A phenylalanine, set on a strand near two arginines and an isoleucine, was the one aromatic residue at this site on a MoaD/ThiS family protein from Gemmatimonadota. The structures below were modeled, and every effect on binding is a prediction drawn from them, with nothing measured.

Target sequence: MSTADSVRVFVNAAAVDVPPGSSVLDAVRRWSEDEAVAVARGDRVITDSRGLPVTADFRVSAGSIFRLAPSRKRAAADGDVDSAGAADDP

Starting minibinder: NPEDEELDLKIYQIIQNTIEDVRILIRSYREDVRRNGPSEVVLLEFIRGLRRSIREQLIELRILLRRRLAQ

In silico complex, binder last:
Amino acid sequence: MSTADSVRVFVNAAAVDVPPGSSVLDAVRRWSEDEAVAVARGDRVITDSRGLPVTADFRVSAGSIFRLAPSRKRAAADGDVDSAGAADDP
Amino acid sequence: NPEDEELDLKIYQIIQNTIEDVRILIRSYREDVRRNGPSEVVLLEFIRGLRRSIREQLIELRILLRRRLAQ
């Protein structure tokens, strides 16, 4: 009974099996812990099959497809660091 | 018209995502069959995933098409 209690989802085209009721962040972590950390830091956004962002606590369904994309807000902030890189000048 | 161009890009993107999603589901089904052999369970899981993906994308596509055609 317990061995049949997996939900299959896809993260960046890779099949990931998670327990029922798992969040999409749980699926990303099972696929790649480094990418899950990047999502938690705001460096990545999880998108659904429509290309729309989903929250990390979104509960997955069987056959759900997710993709990771760079965060626009985070990328813009990193770009601004170049102009403010004076913090380490001296 | 920039608003129409934005809608056309979104429509194009949804179509491309649908194609990619179908490829993902087919690949997973073929791998399941290769690994475990064909079964009704594997086929039904594939059909369920395909139906969910297509339904969600068609709903969004219909919304965008209505906006595009209503001007």

In the starting model, the binder's first helix laid Ile24, Leu25 and Ser28 against that residue, the target's Phe10. Binder Asp21 and Asp32 formed salt bridges with target Arg67 and Arg8, respectively. Binder Asn17 and, from the second helix, Gln57 hydrogen-bonded to the backbone of target Ser49. Each round mutated the running best and was compared with it.

Round 1 put threonine in place of the binder's Asp32 and glutamine in place of its Glu60, and predicted affinity fell. Asp32 had paired with target Arg8, while Glu60 had only grazed target Arg50. The variant could not be placed reliably on the target. Removing two negative charges near arginines may have hurt, but neither mutation was tested alone.

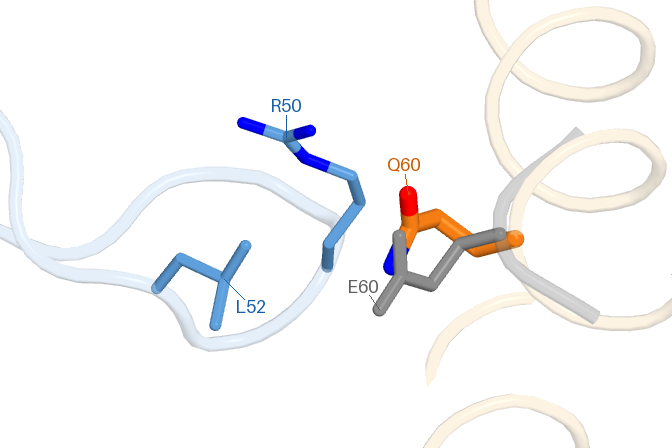
Glutamine in place of Glu60, overlaid on the earlier pose near target Arg50 and Leu52, with the old side chain gray, the new one orange and target residues blue. These views use one predicted model apiece and draw its polar contacts as dashes; a bond that most other predictions lack is treated as absent in the text.

Round 2, aspartate in place of Ser28 on the first helix, was computed to be favorable. The serine had rested against target Phe10. Aspartate kept that contact and added a salt bridge to target Arg8, probably because it brought a negative charge within reach while staying compact. It entered the running best.

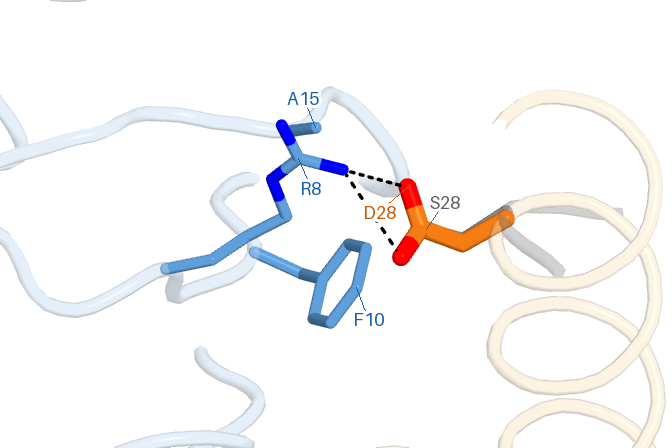
Aspartate in place of Ser28, with target Arg8, Phe10 and Ala15.

Leucine in place of the binder's Gln57 gave a predicted loss in round 3. Glutamine had lain against target Ser49 and hydrogen-bonded to its backbone. A hydrocarbon side chain cannot make that bond, which may be why no dependable pose emerged.

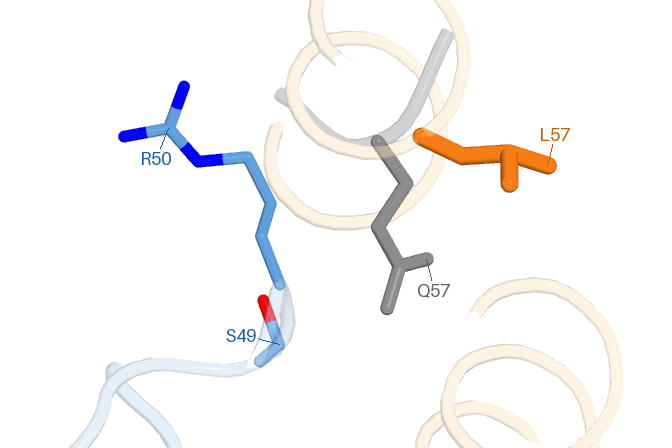
Leucine in place of Gln57, with target Ser49 and Arg50.

Round 4 combined serine in place of Asp28 with arginine in place of Glu60, and predicted affinity fell sharply. The binder's position became uncertain. Serine gave up the new bridge to target Arg8, and arginine put a positive charge where glutamate had leaned on target Arg50. Undoing round 2 probably explained part of the loss, and repulsion may have added to it.

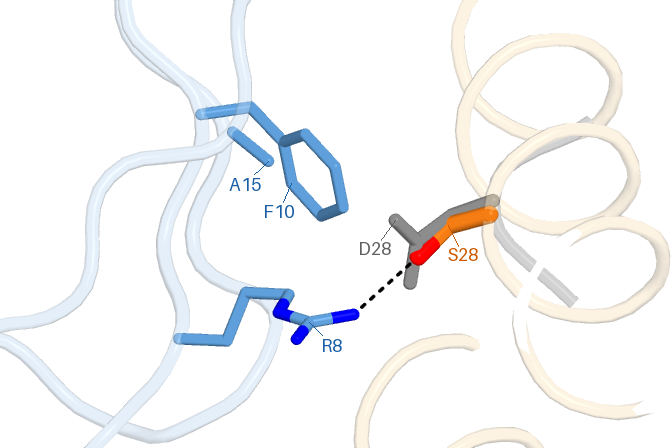
Serine in place of Asp28, with target Arg8, Phe10 and Ala15.

In round 5, leucine in place of the binder's Glu60 was computed to be unfavorable. The glutamate had packed against target Arg50, whereas the leucine variant had no trustworthy pose. Hydrophobicity alone did not seem to suit this position.

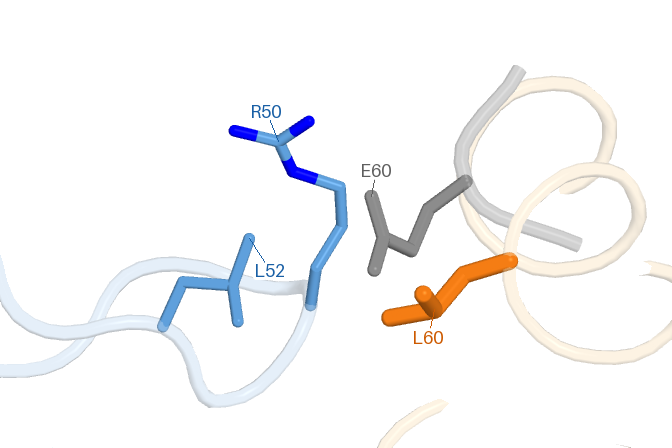
Leucine in place of Glu60, with target Arg50 and Leu52.

Round 6 tried tyrosine in place of Glu60, for a predicted gain. Tyrosine kept the contact with target Arg50 and extended it to target Leu52. A flat aromatic ring can lie along an arginine and cover nearby hydrocarbon, which plausibly made up for the missing charge. Tyr60 was carried forward.

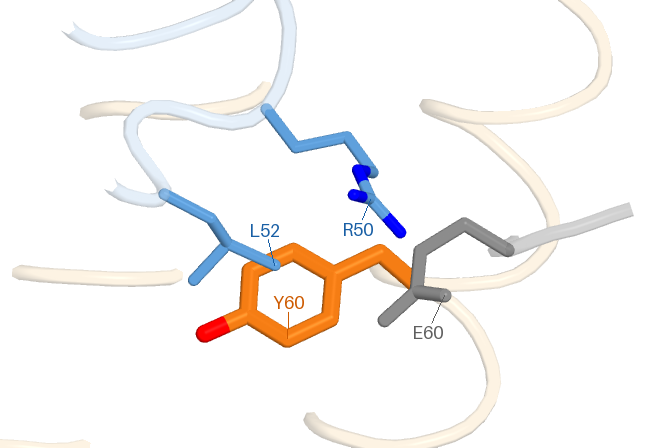
Tyrosine in place of Glu60, with target Arg50 and Leu52.

With glutamine in place of the binder's Glu20 and arginine in place of its Tyr60, round 7 brought a large predicted loss. Glu20 had been only marginally in touch with target Arg67, while Tyr60 had covered target Arg50 and Leu52. The new arrangement could not be modeled with confidence. Arginine facing Arg50 was again a suspect, though it had again come with a second mutation.

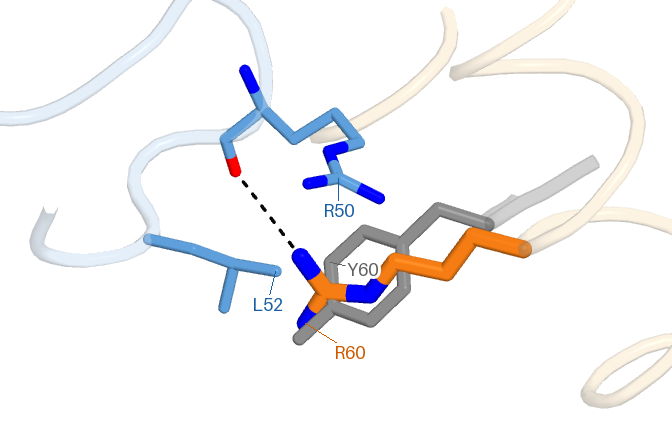
Arginine in place of Tyr60, with target Arg50 and Leu52.

Round 8 placed glutamine in place of Asn17 on the first helix, and predicted affinity fell. The longer amide still hydrogen-bonded to the backbone of target Ser49 but no longer packed against target Arg67. Binder Glu56 also came close to the like-charged target Asp48. The extra methylene may have nudged the binder into a poorer fit.

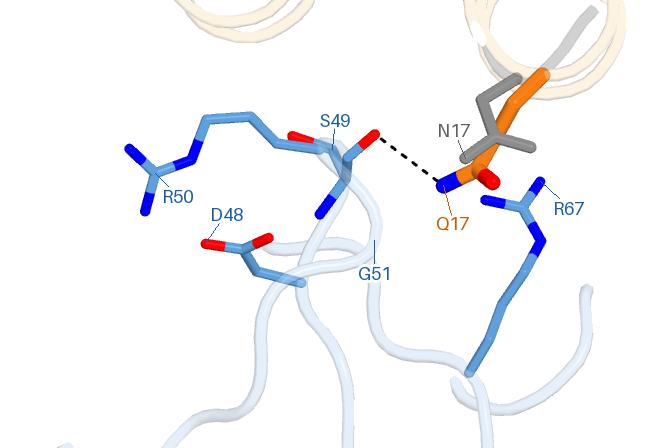
Glutamine in place of Asn17, with target Asp48, Ser49, Arg50, Gly51 and Arg67.

Methionine in place of the binder's Asp21 was computed to be strongly unfavorable in round 9. The aspartate had bridged to target Arg67, hydrogen-bonded to target Ser49 and packed against target Ile65. Methionine could replace neither polar interaction, a likely reason that the model found no convincing pose.

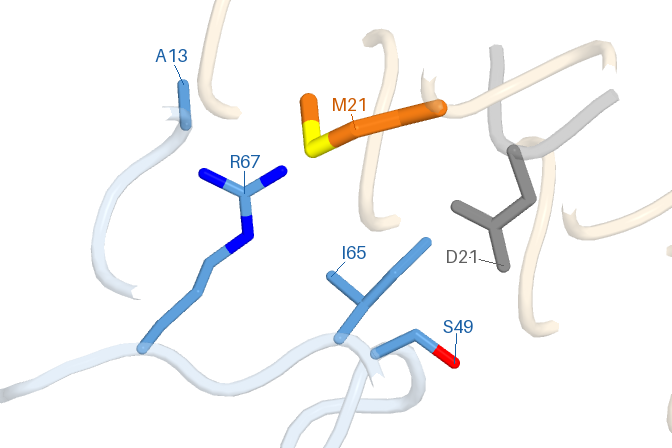
Methionine in place of Asp21, with target Ala13, Ser49, Ile65 and Arg67.

Round 10 introduced methionine in place of Glu6, leucine in place of Ile14 and histidine in place of Gly49, and predicted affinity rose. Binder position 6 had no lasting target contact before or after, and position 14 lay against target Arg50 either way. On the second helix, the glycine had just brushed target Ala62, whereas histidine settled against both Ala62 and Gly63. That was the most visible difference, but the credit could not be divided. All three mutations were kept.

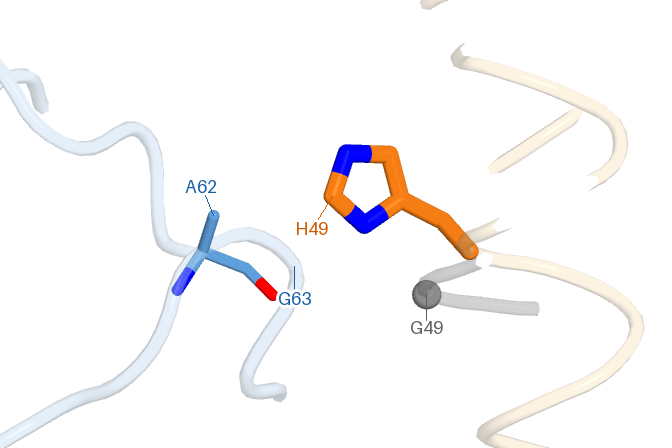
Histidine in place of Gly49, with target Ala62 and Gly63.

In round 11, phenylalanine in place of the binder's Leu25 sent predicted affinity steeply down. Leucine had nestled against target Phe10 and Ile65, and the variant lacked a credible pose. The rigid ring was probably the wrong shape and size for that space.

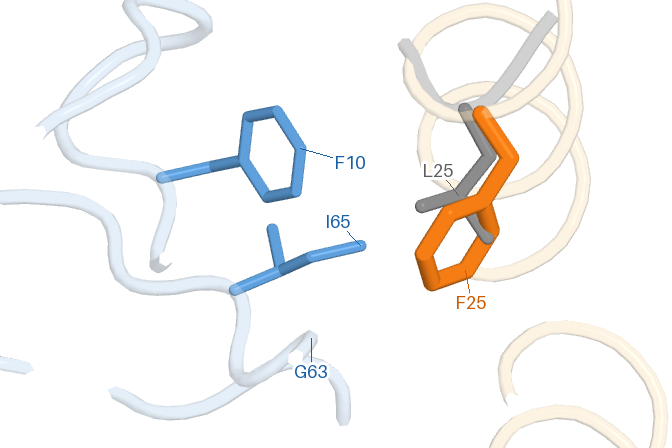
Phenylalanine in place of Leu25, overlaid on the earlier pose, with target Phe10, Gly63 and Ile65.

Round 12, methionine in place of Leu25, produced a predicted loss. Methionine still touched target Ile65 but no longer Phe10. Elsewhere, binder Asp32 lost its bridge to target Arg8, and binder His49 came away from target Gly63. Together with round 11, this suggested that leucine's branched shape mattered as well as its hydrophobicity.

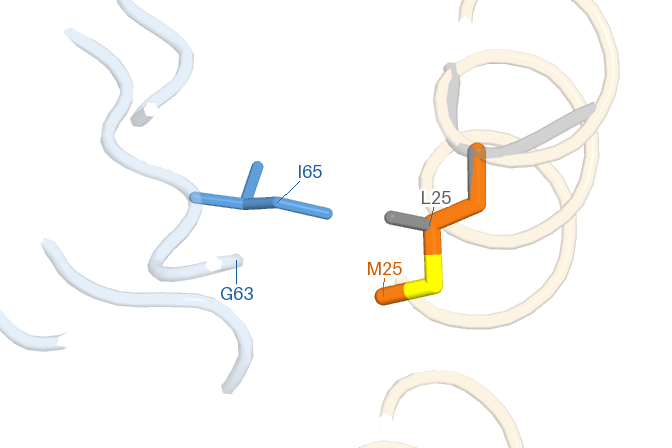
Methionine in place of Leu25, with the old binder overlaid on the new pose, beside target Gly63 and Ile65.

Round 13 took methionine in place of Leu25, alanine in place of Asp28 and tryptophan in place of Tyr60, a set computed to be highly unfavorable. It altered two binder residues touching target Phe10, removed a bridge to target Arg8 and enlarged the ring beside target Arg50 and Leu52. No pose was well supported. Methionine had already been a predicted loss alone, but each mutation's share here was unknown.

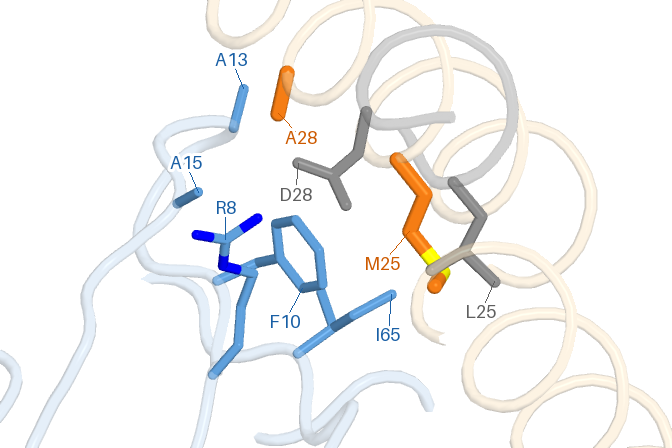
Alanine in place of Asp28 and methionine in place of Leu25, with target Arg8, Phe10, Ala13, Ala15 and Ile65.

Round 14 tested tryptophan in place of Tyr60 by itself, and predicted affinity fell. Both rings packed against target Arg50 and Leu52, so the contacts did not explain the difference. The larger ring may simply have fitted less well.

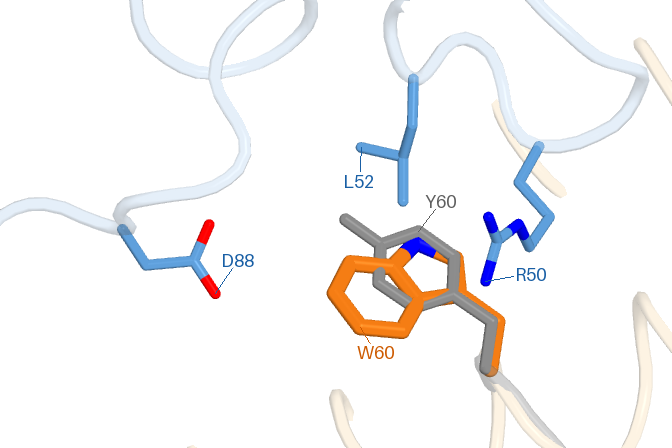
Tryptophan in place of Tyr60, with the old binder overlaid on the new pose, beside target Arg50, Leu52 and Asp88.

Asparagine in place of the binder's Gln57 yielded a predicted gain in round 15. Glutamine had bonded to the backbone of target Ser49, and asparagine both hydrogen-bonded to that serine and packed against it. Given the leucine result in round 3, the position seemed to favor a polar group, best held on a short side chain. Asn57 joined the running best.

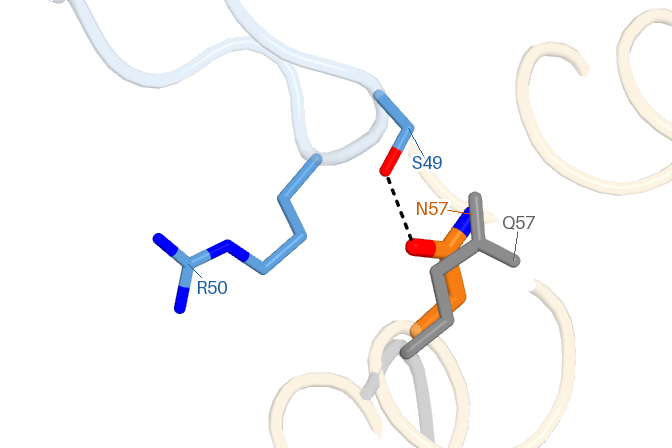
Asparagine in place of Gln57, with target Ser49 and Arg50.

Round 16 paired glycine in place of Tyr12 with threonine in place of Ser53, and was computed to be favorable. Neither residue at binder position 12 held a steady target contact. On the second helix, serine had skimmed target Ile65, and threonine skimmed both Ile65 and Ser49. Such faint contacts explained little, and neither mutation was isolated. Both were retained.

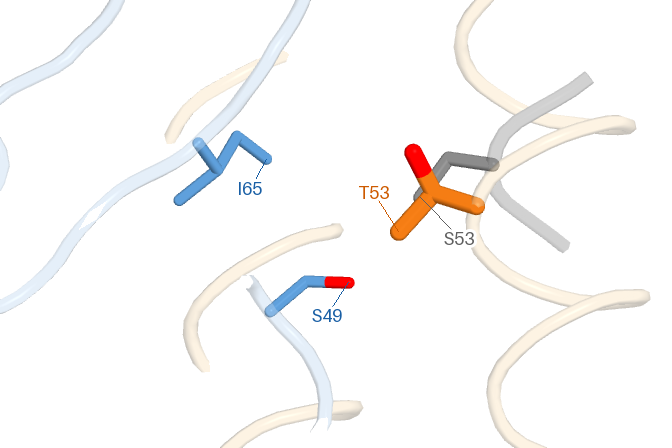
Threonine in place of Ser53, with target Ser49 and Ile65.

In round 17, arginine in place of Leu9 left predicted affinity essentially unchanged. Neither side chain, early in the binder's first helix, engaged the target consistently, so the added charge apparently had no partner. Leu9 stayed.

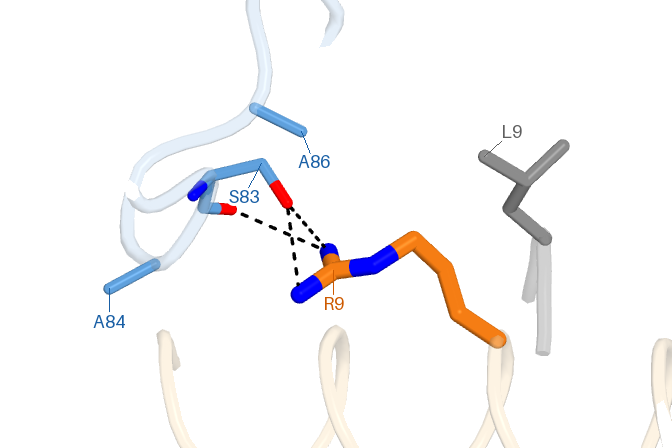
Arginine in place of Leu9, with target Ser83, Ala84 and Ala86.

Round 18, threonine in place of the binder's Ile26, was computed to be about neutral. Although next in sequence to Leu25, this position made no stable contact with the target as either residue. The mutation was not adopted.

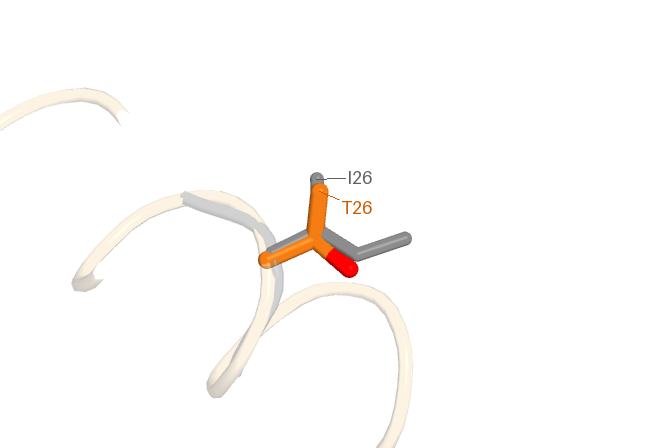
Threonine in place of Ile26, with no target residue near enough to be drawn.

The best design overall was the one from round 16. It differed from the start by Met6, Gly12, Leu14, Asp28, His49, Thr53, Asn57 and Tyr60, and it showed a large predicted gain over the starting binder, with a confidently modeled interface.

Final minibinder: NPEDEMLDLKIGQLIQNTIEDVRILIRDYREDVRRNGPSEVVLLEFIRHLRRTIRENLIYLRILLRRRLAQ

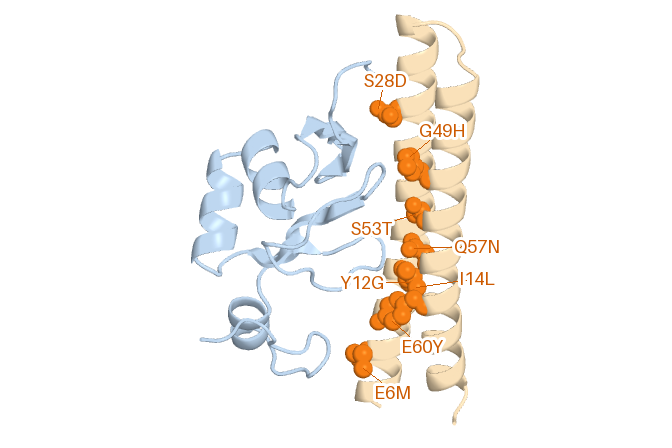
The final complex, with the target pale blue, the binder pale orange and side chains that differ from the start as orange spheres.

Taken together, the predictions favored a snug hydrophobic center flanked by acids. Binder Ile24 and Leu25 covered target Phe10, with leucine also reaching Ile65, while binder Asp21 and Asp28 paired with target Arg67 and Arg8. Target Ser49 was best served by short amides, binder Asn17 and Asn57, and the patch formed by target Arg50 and Leu52 by tyrosine at binder position 60. Binder Leu14 on Arg50, and hydrogen bonds from binder His49 and Arg52 to the Ala62 backbone and from binder Arg27 to the Ala13 backbone, completed the modeled interface, though none was tested alone.

The predictions argued against removing the acid at binder position 21 or 28, lengthening the amide at 17, putting leucine at 57, or trading Leu25 for methionine or phenylalanine. At position 60 they disfavored leucine and tryptophan and, less certainly, arginine. The mutations at positions 9 and 26, which had no steady hold on the target, made little predicted difference.